Shaping an antibody Fv against an Arc-like DNA binding domain

The starting design is an antibody Fv that has no well-defined placement on its target, a bacterial protein containing an Arc-like DNA binding domain. Nothing here has been assayed: all structures and effects on binding are a model's predictions.

Target sequence: MAERKAISLRLDPAVHDAIARWAADDLRSVNAQIEVILRDGLRRAGRLSNNTGELPKRGRPRKDAAKSNDA

Starting design: VH: QVQLLQSGAELVRPGSSVKISCKASGYILIKSYVHWVKQRPGQGLEWIGQIYTANGLIHYNGNFRDKATLTADKSSSTAYMHLSSLTSEDSAVYFCARFQSGEKIKDYWGQGTLVTVSA VL: DIQMTQSPASLSVSVGETVTITCRASENLDNDLIWYQQKQGKSPQLLVYAANKLADGVPSRFSGSGSGTQYSLKINSLQSEDFGSYYCQHRAFYPYTFGAGTKLEIK

In silico complex, binder last:
Amino acid sequence: MAERKAISLRLDPAVHDAIARWAADDLRSVNAQIEVILRDGLRRAGRLSNNTGELPKRGRPRKDAAKSNDA
Amino acid sequence: QVQLLQSGAELVRPGSSVKISCKASGYILIKSYVHWVKQRPGQGLEWIGQIYTANGLIHYNGNFRDKATLTADKSSSTAYMHLSSLTSEDSAVYFCARFQSGEKIKDYWGQGTLVTVSA
Amino acid sequence: DIQMTQSPASLSVSVGETVTITCRASENLDNDLIWYQQKQGKSPQLLVYAANKLADGVPSRFSGSGSGTQYSLKINSLQSEDFGSYYCQHRAFYPYTFGAGTKLEIK
Repeated sequence: MAERKAISLRLDPAVHDAIARWAADDLRSVNAQIEVILRDGLRRAGRLSNNTGELPKRGRPRKDAAKSNDA
Repeated sequence: QVQLLQSGAELVRPGSSVKISCKASGYILIKSYVHWVKQRPGQGLEWIGQIYTANGLIHYNGNFRDKATLTADKSSSTAYMHLSSLTSEDSAVYFCARFQSGEKIKDYWGQGTLVTVSA
Repeated sequence: DIQMTQSPASLSVSVGETVTITCRASENLDNDLIWYQQKQGKSPQLLVYAANKLADGVPSRFSGSGSGTQYSLKINSLQSEDFGSYYCQHRAFYPYTFGAGTKLEIK
């Protein structure tokens, strides 16, 4: 079986603490929580294969609820 | 006293739908995952999915993606599961659950909702 | 999906015996594994999280162990209140699949 790749991260302490608290809410490790967040982000960006199922469409802001960017 | 209270038993016909509620008392469902679990009579546990109440982010077991729809109402501290196109295979007890982190790790389960699909 | 193979499916044992239940995962879980107890007619209850940490109020005769793809729940000196069903569940990736369960019955 392919092993997971290890990388070292240097995170803002506030970001780390938020991730750790979120991980604890689901009784999972910080590592597992980071992987879930990364997978979700990559899928939304179209940079992950679609073998993991679809992401929820809820939570996408409506166009008029987003910042009114002129660009 | 913290607990999850689920809606009562349902007796429904094949092809219909049912909506099960899971209401938190003694706390507010904020920044919390609510999990849903199926158990057919005499059988094991099956994870249906979860919803994160802060932003409505949902993850489904692929076996339930076309069967279950999860929602939450933060203002009433209530999570819901809608089951559609019911068949006899959907006859089961359905549980909601929440897990609390902190100094003490605790779990909270609803009492279960029996759904019976009968012609 | 990560497959969870739980064994044995059932055990018939006496009070005072030591019991070991195992879960094997198709992928490395990095200790993202949970054990539950379910008594007949009741909701499941958390016993062990992070593979080897006891939830609050769980008697010390319960212990979890293992790593990687192989995990165990051990019950030392079984008590009459320990009969029921036991399930593992992983939390490594979605979906959070359960093992098939182990029914622990009095001999």

Residues are numbered sequentially along each chain, not by an antibody convention. Each step alters the working design, the best so far, and is judged against it. Only favored steps are carried forward.

Step 1 makes heavy-chain Phe99→Asn in CDR-H3, with no reliable starting contacts to consult. The calculation is about indifferent to it. Exchanging the ring for a small amide leaves the placement uncertain.

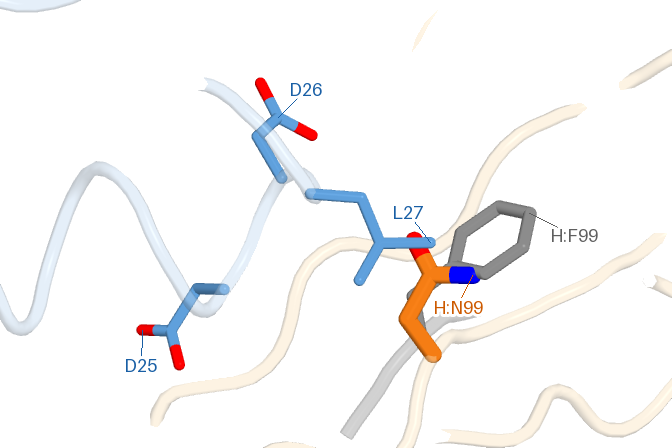
Heavy-chain Phe99→Asn near target Asp25, Asp26 and Leu27, with the old side chain gray, the new one orange and target residues blue. Here and below, any dashes link polar atoms that lie close in one sampled model; a bond that most other predictions lack is treated as absent in the text.

Step 2 combines heavy-chain Leu57→Val / light-chain Arg91→Asp, neither with a known partner. The result is expected to be a weaker binder. It still has no dependable placement, so contacts cannot say whether the shorter side chain or the reversed charge is responsible.

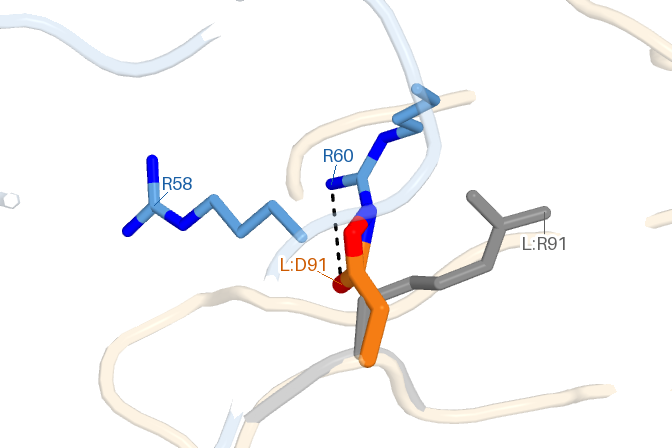
Light-chain Arg91→Asp near target Arg58 and Arg60, with the old binder overlaid on the new placement.

Step 3 tries heavy-chain Lys31→Phe / Phe99→Lys, again without established contacts. Predicted binding is about unchanged. Trading a ring and a positive charge between CDR-H1 and CDR-H3 does not settle the Fv on a site.

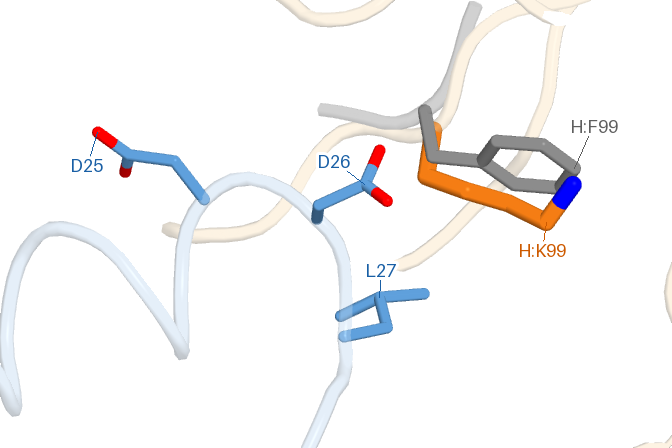
Heavy-chain Phe99→Lys near target Asp25, Asp26 and Leu27, with the old binder overlaid on the new placement.

Step 4 applies heavy-chain Phe99→Asn / light-chain Asp32→Asn to the still unplaced Fv. The calculation favors the pair, which enters the working design. A defined interface appears: heavy-chain Asn99 rests against target Leu27, and light-chain Asn32 hydrogen-bonds to the backbone and side chain of target Ser29. Since Asn99 alone made little difference, Asn32 appears decisive, by itself or in concert with it. An amide can donate hydrogen bonds that a carboxylate cannot, and losing a negative charge may ease the approach to this partly acidic surface.

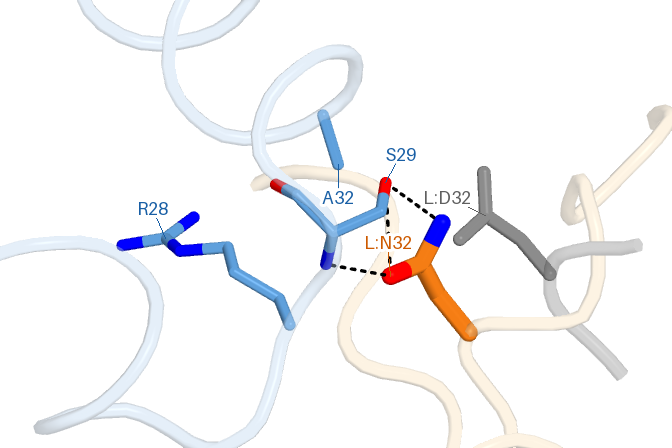
Light-chain Asp32→Asn beside target Arg28, Ser29 and Ala32.

Step 5 makes heavy-chain Ile58→Leu / Ile105→Arg, where the isoleucines graze target Ala65 and Leu27, respectively. This is disfavored by the calculation, and the placement becomes uncertain again. A charged arginine beside hydrophobic Leu27 is a plausible cause, though the substitutions are not tested apart.

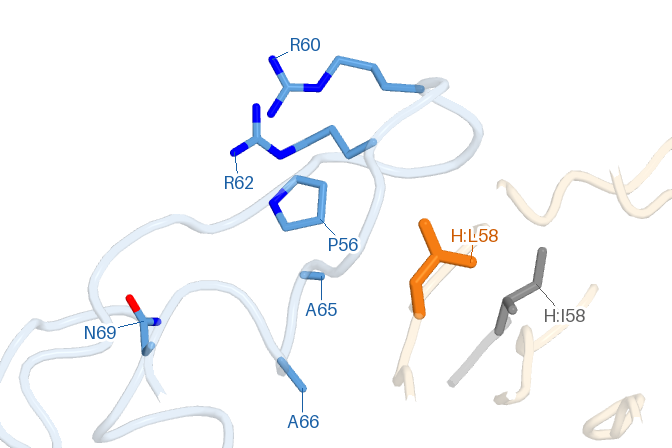
Heavy-chain Ile58→Leu with target residues including Arg62, Ala65 and Ala66.

Step 6 is light-chain Phe93→Leu, at a CDR-L3 position lying against target Arg39. The variant is expected to be a stronger binder and is kept. Leucine holds that contact while the Fv shifts, giving light-chain Asp30 a salt bridge to target Arg4 and bringing light-chain Thr69 against target Met1. The smaller side chain probably lets the light chain seat better.

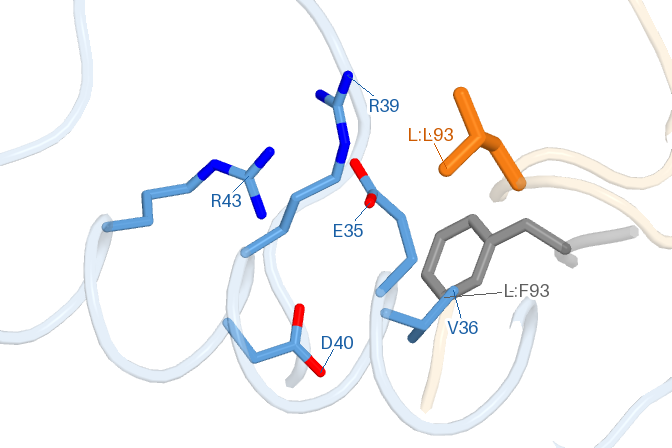
Light-chain Phe93→Leu among target Glu35, Val36, Arg39, Asp40 and Arg43.

Step 7 pairs heavy-chain Asn55→Asp / light-chain Tyr94→Asn. The asparagine has no lasting partner, while the tyrosine covers target Val36. A weaker binder is expected. The Fv sits differently, with Asp55 just reaching target Arg21 and Asn94 holding nothing consistently. Losing the ring over a hydrophobic valine may be the cost.

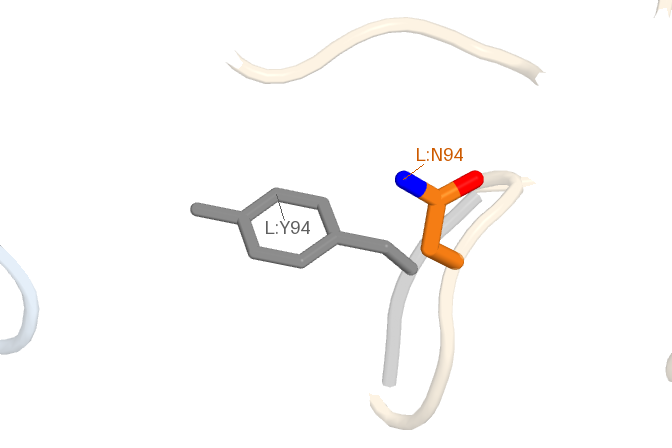
Light-chain Tyr94→Asn, with the old binder overlaid on the new placement and no target residue near enough to draw.

Step 8 tests light-chain Arg91→Thr. This CDR-L3 arginine forms a salt bridge with target Asp26 and hydrogen-bonds to its backbone. The calculation disfavors the substitution, and no clear placement survives. Threonine has neither the reach nor the charge, which suggests that the arginine is an anchor.

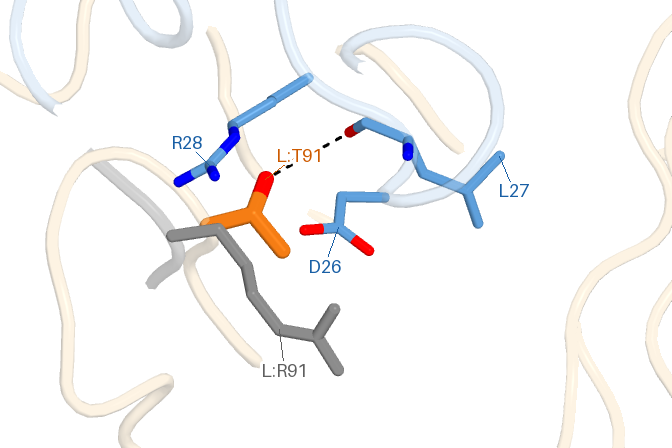
Light-chain Arg91→Thr near target Asp26, Leu27 and Arg28.

Step 9 makes heavy-chain His59→Asn / light-chain Asp30→His. His59 hydrogen-bonds to target Asp40, and Asp30 pairs with the charge of target Arg4. The variant is predicted to bind more weakly. In the shifted complex Asn59 has no regular partner, while His30 lies against Arg4 and hydrogen-bonds to it. Either the lost link to Asp40 or the lost salt bridge could explain the decline.

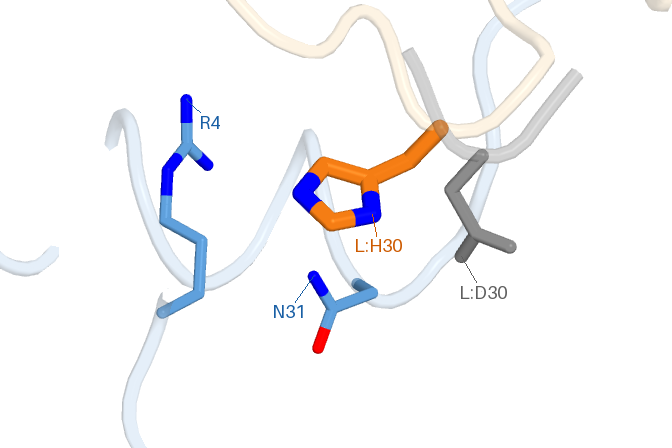
Light-chain Asp30→His beside target Arg4 and Asn31.

Step 10 combines heavy-chain Tyr33→Ala / light-chain Ala92→Tyr. Tyr33 hydrogen-bonds to target Trp22 and leans on both Trp22 and Asp26, whereas Ala92 only skims target Arg4, Arg28, Ala32 and Val36. The pair is favored by the calculation and joins the working design. Tyr92 now fits against Arg4 and Ala32, hydrogen-bonding to the arginine, and the backbone of Ala33 bonds to Asp26.

As the Fv moves, heavy-chain Tyr52 settles on Trp22 and hydrogen-bonds to it and Asp26. Heavy-chain His35 and Gln50 give up their bonds to Asp26, and heavy-chain Ser101 leaves target Ala24. Plausibly the new ring fills spare room while Tyr52 takes over from the removed one, but neither substitution can be credited alone.

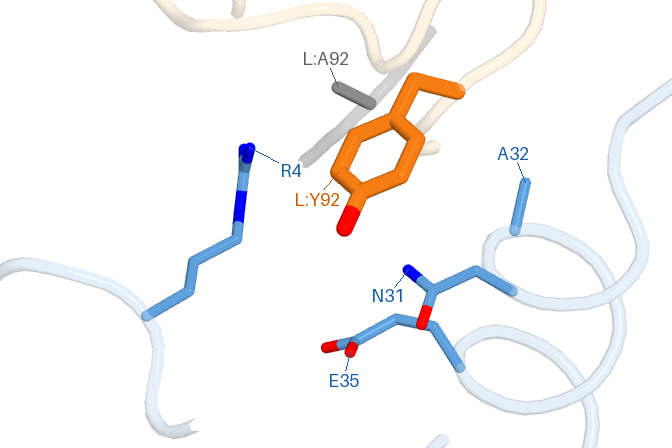
Light-chain Ala92→Tyr among target Arg4, Asn31, Ala32 and Glu35.

Step 11 tries heavy-chain Leu29→Val / Ser101→Ala. Leu29 makes no persistent target contact, while Ser101 touches and hydrogen-bonds to target Asp25. This is expected to be a weaker binder. Val29 remains unengaged, Ala101 moves onto target Ala24, and heavy-chain Tyr52 loses a hydrogen bond to target Arg28, although contacts form elsewhere. The lost bonds may matter, or valine may support CDR-H1 less well.

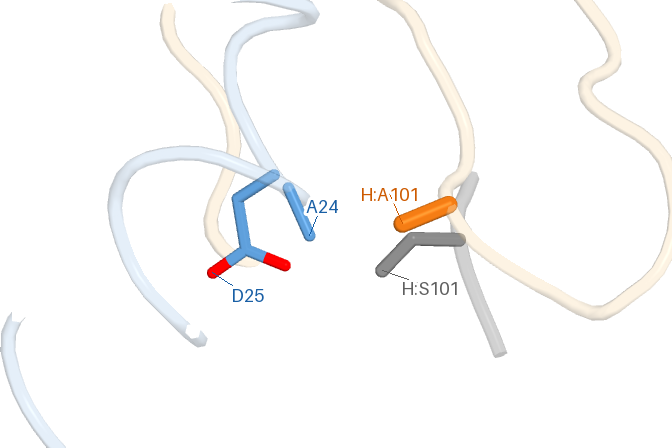
Heavy-chain Ser101→Ala beside target Ala24 and Asp25.

Step 12 makes heavy-chain Asn99→Phe / light-chain Tyr94→Glu, replacing residues that sit against target Leu27 and Val36, respectively. The calculation strongly disfavors it. Phe99 still meets Leu27, but Glu94 finds no stable partner, and heavy-chain Ala33 loses its backbone bond to target Asp26. As in step 7, removing the tyrosine is suspect, and an added negative charge may suit this helix poorly, though Phe99 could contribute.

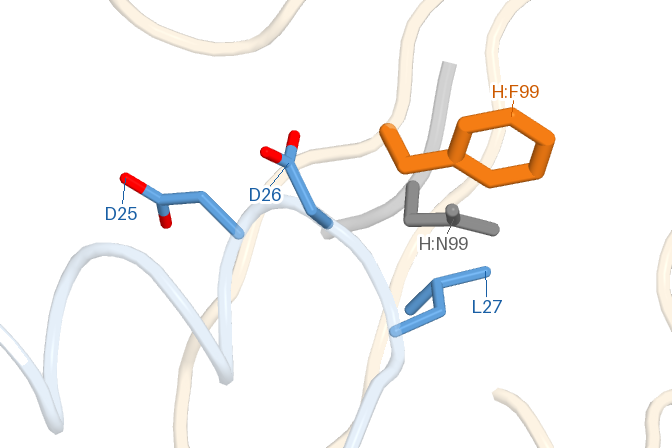
Heavy-chain Asn99→Phe near target Asp25, Asp26 and Leu27.

Step 13 is heavy-chain Asp107→Met, at a CDR-H3 position with no regular target contact. Predicted binding weakens. Methionine brushes target Leu27, and heavy-chain Asn99 gains a hydrogen bond to the backbone of target Asp25. These contacts do not explain the result; perhaps the aspartate helps shape the loop.

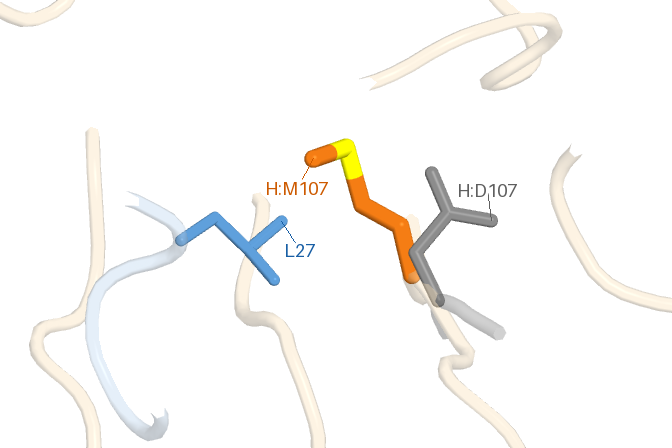
Heavy-chain Asp107→Met near target Leu27.

Step 14 tests heavy-chain Asn99→Val / Ser101→Trp, where asparagine touches target Leu27 and serine bonds to target Asp25. The pair is disfavored by the calculation. Val99 stays on Leu27 and Trp101 lies against target Ala24, but the shift breaks hydrogen bonds to target Asp26, Arg28 and Ser29. The bulky indole may displace the Fv, with new packing failing to compensate.

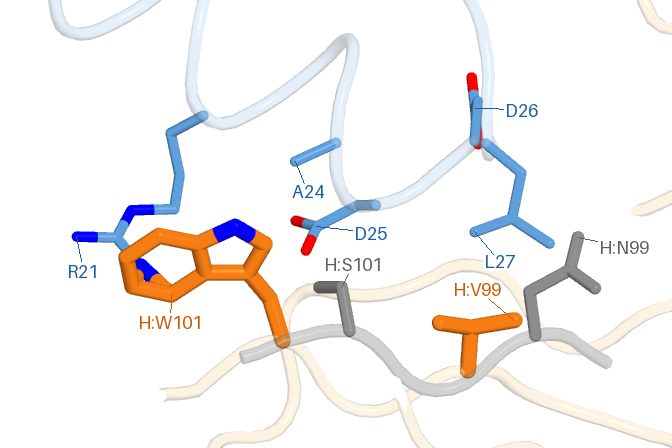
Heavy-chain Asn99→Val / Ser101→Trp with target Arg21 and Ala24 through Leu27.

Step 15 pairs heavy-chain Ser101→Ala / light-chain Tyr96→Leu. The old side chains hydrogen-bond to target Asp25 and Arg28, respectively. A stronger binder is expected, and both substitutions are kept. Ala101 rests on Asp25, and Leu96 only grazes Arg28, which also loses its bond from heavy-chain Tyr52. Meanwhile light-chain Ile34 reaches target Leu27, and light-chain Arg91 bonds to the backbone of target Asp26 and, through its own backbone, to Arg28. Because Ala101 also appears in disfavored step 11, the gain may depend on the smaller Leu96 letting this target loop settle.

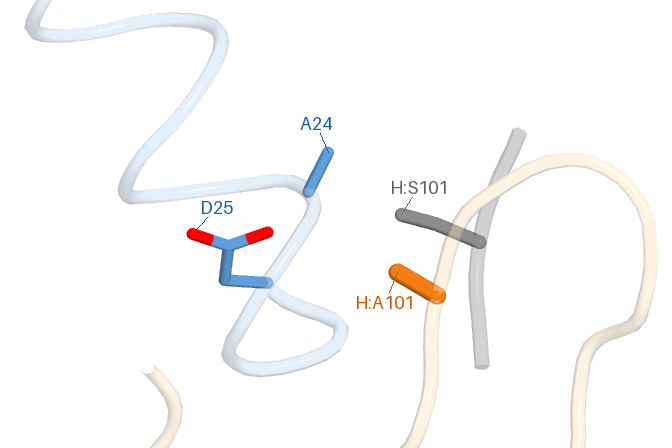
Heavy-chain Ser101→Ala next to target Ala24 and Asp25.

Step 16 makes heavy-chain Lys31→Asp / Thr53→Pro. The lysine lightly touches target Asp25, and the threonine has no consistent partner. The calculation finds little difference, so the working design stands. Neither new residue engages the target. Gains elsewhere, including a salt bridge from heavy-chain Arg65 to target Glu54, may offset contacts lost at target Asp26 and Leu27.

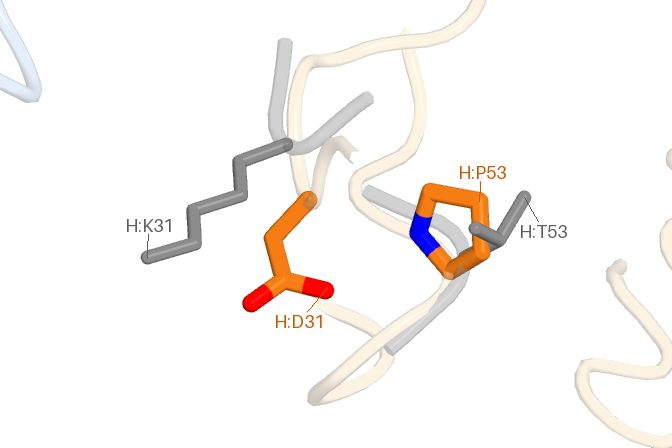
Heavy-chain Lys31→Asp / Thr53→Pro, with the old binder overlaid on the new placement and no target residue near enough to draw.

Step 17 tries light-chain Asn28→Ile / Asn32→Thr. Asn28 lies against target Arg4 and bonds to it through its own backbone, while Asn32 hydrogen-bonds to target Ser29. The variant is expected to be a weaker binder. Ile28 retains only the backbone bond, and Thr32 touches target Arg28 and Ser29 without hydrogen bonding. Threonine is probably too short to replace the amide, although Ile28 may share the blame.

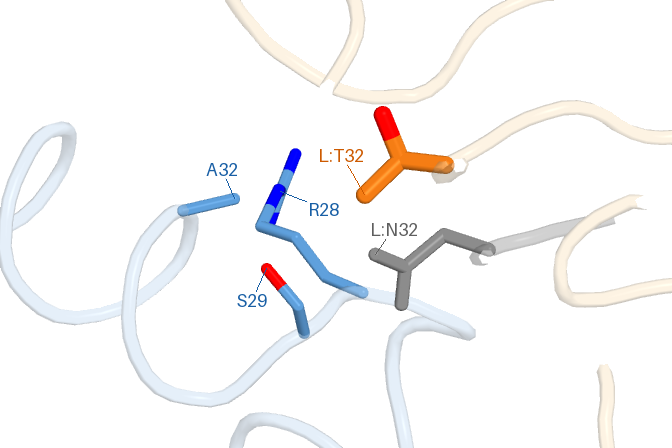
Light-chain Asn32→Thr beside target Arg28, Ser29 and Ala32.

The best design overall is that of step 15, carrying heavy-chain Tyr33→Ala / Phe99→Asn / Ser101→Ala and light-chain Asp32→Asn / Ala92→Tyr / Phe93→Leu / Tyr96→Leu. It is expected to be a far stronger binder than the start, and its interface is predicted with moderate confidence.

Final design: VH: QVQLLQSGAELVRPGSSVKISCKASGYILIKSAVHWVKQRPGQGLEWIGQIYTANGLIHYNGNFRDKATLTADKSSSTAYMHLSSLTSEDSAVYFCARNQAGEKIKDYWGQGTLVTVSA VL: DIQMTQSPASLSVSVGETVTITCRASENLDNNLIWYQQKQGKSPQLLVYAANKLADGVPSRFSGSGSGTQYSLKINSLQSEDFGSYYCQHRYLYPLTFGAGTKLEIK

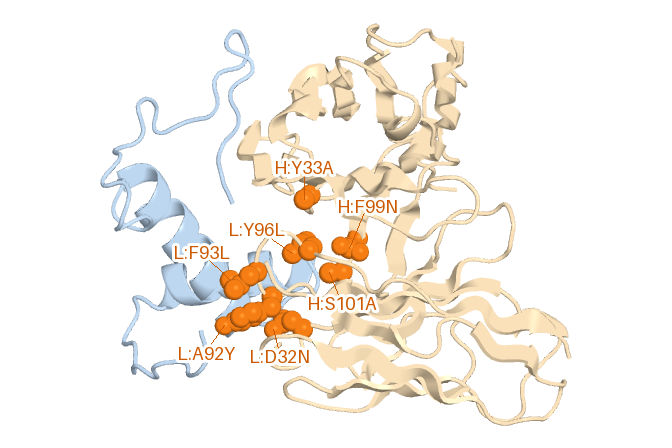
The whole final complex, with the target pale blue, the binder pale orange and side chains that differ from the start as orange spheres.

The predictions favor a binder that grips the target from Asp26 to Ser29 with hydrogen bonds while surrounding Leu27. On the light chain this calls for a neutral amide at position 32 for Ser29 and a long, positive arginine at 91 for Asp26. Heavy-chain Asn99 and Ile105 join light-chain Ile34 and Tyr49 in a largely hydrophobic enclosure for the leucine.

Around this center, the calculation favors tyrosines at heavy-chain 52 for target Trp22 and Asp26, at light-chain 92 for target Arg4 and Ala32, and at light-chain 94 for target Val36 and Arg28. Leucine is preferred to phenylalanine at light-chain 93, against target Arg39, and heavy-chain His59 supplies a hydrogen bond to target Asp40. Smaller side chains suit heavy-chain 33 and 101 and light-chain 96, at least in the combinations kept.

The predictions argue against shortening light-chain Arg91 or putting methionine at heavy-chain 107. With less certainty, since these came in pairs, they also discourage replacing light-chain Asn32 or Tyr94, placing a charge at heavy-chain 105, and adding bulk at heavy-chain 101.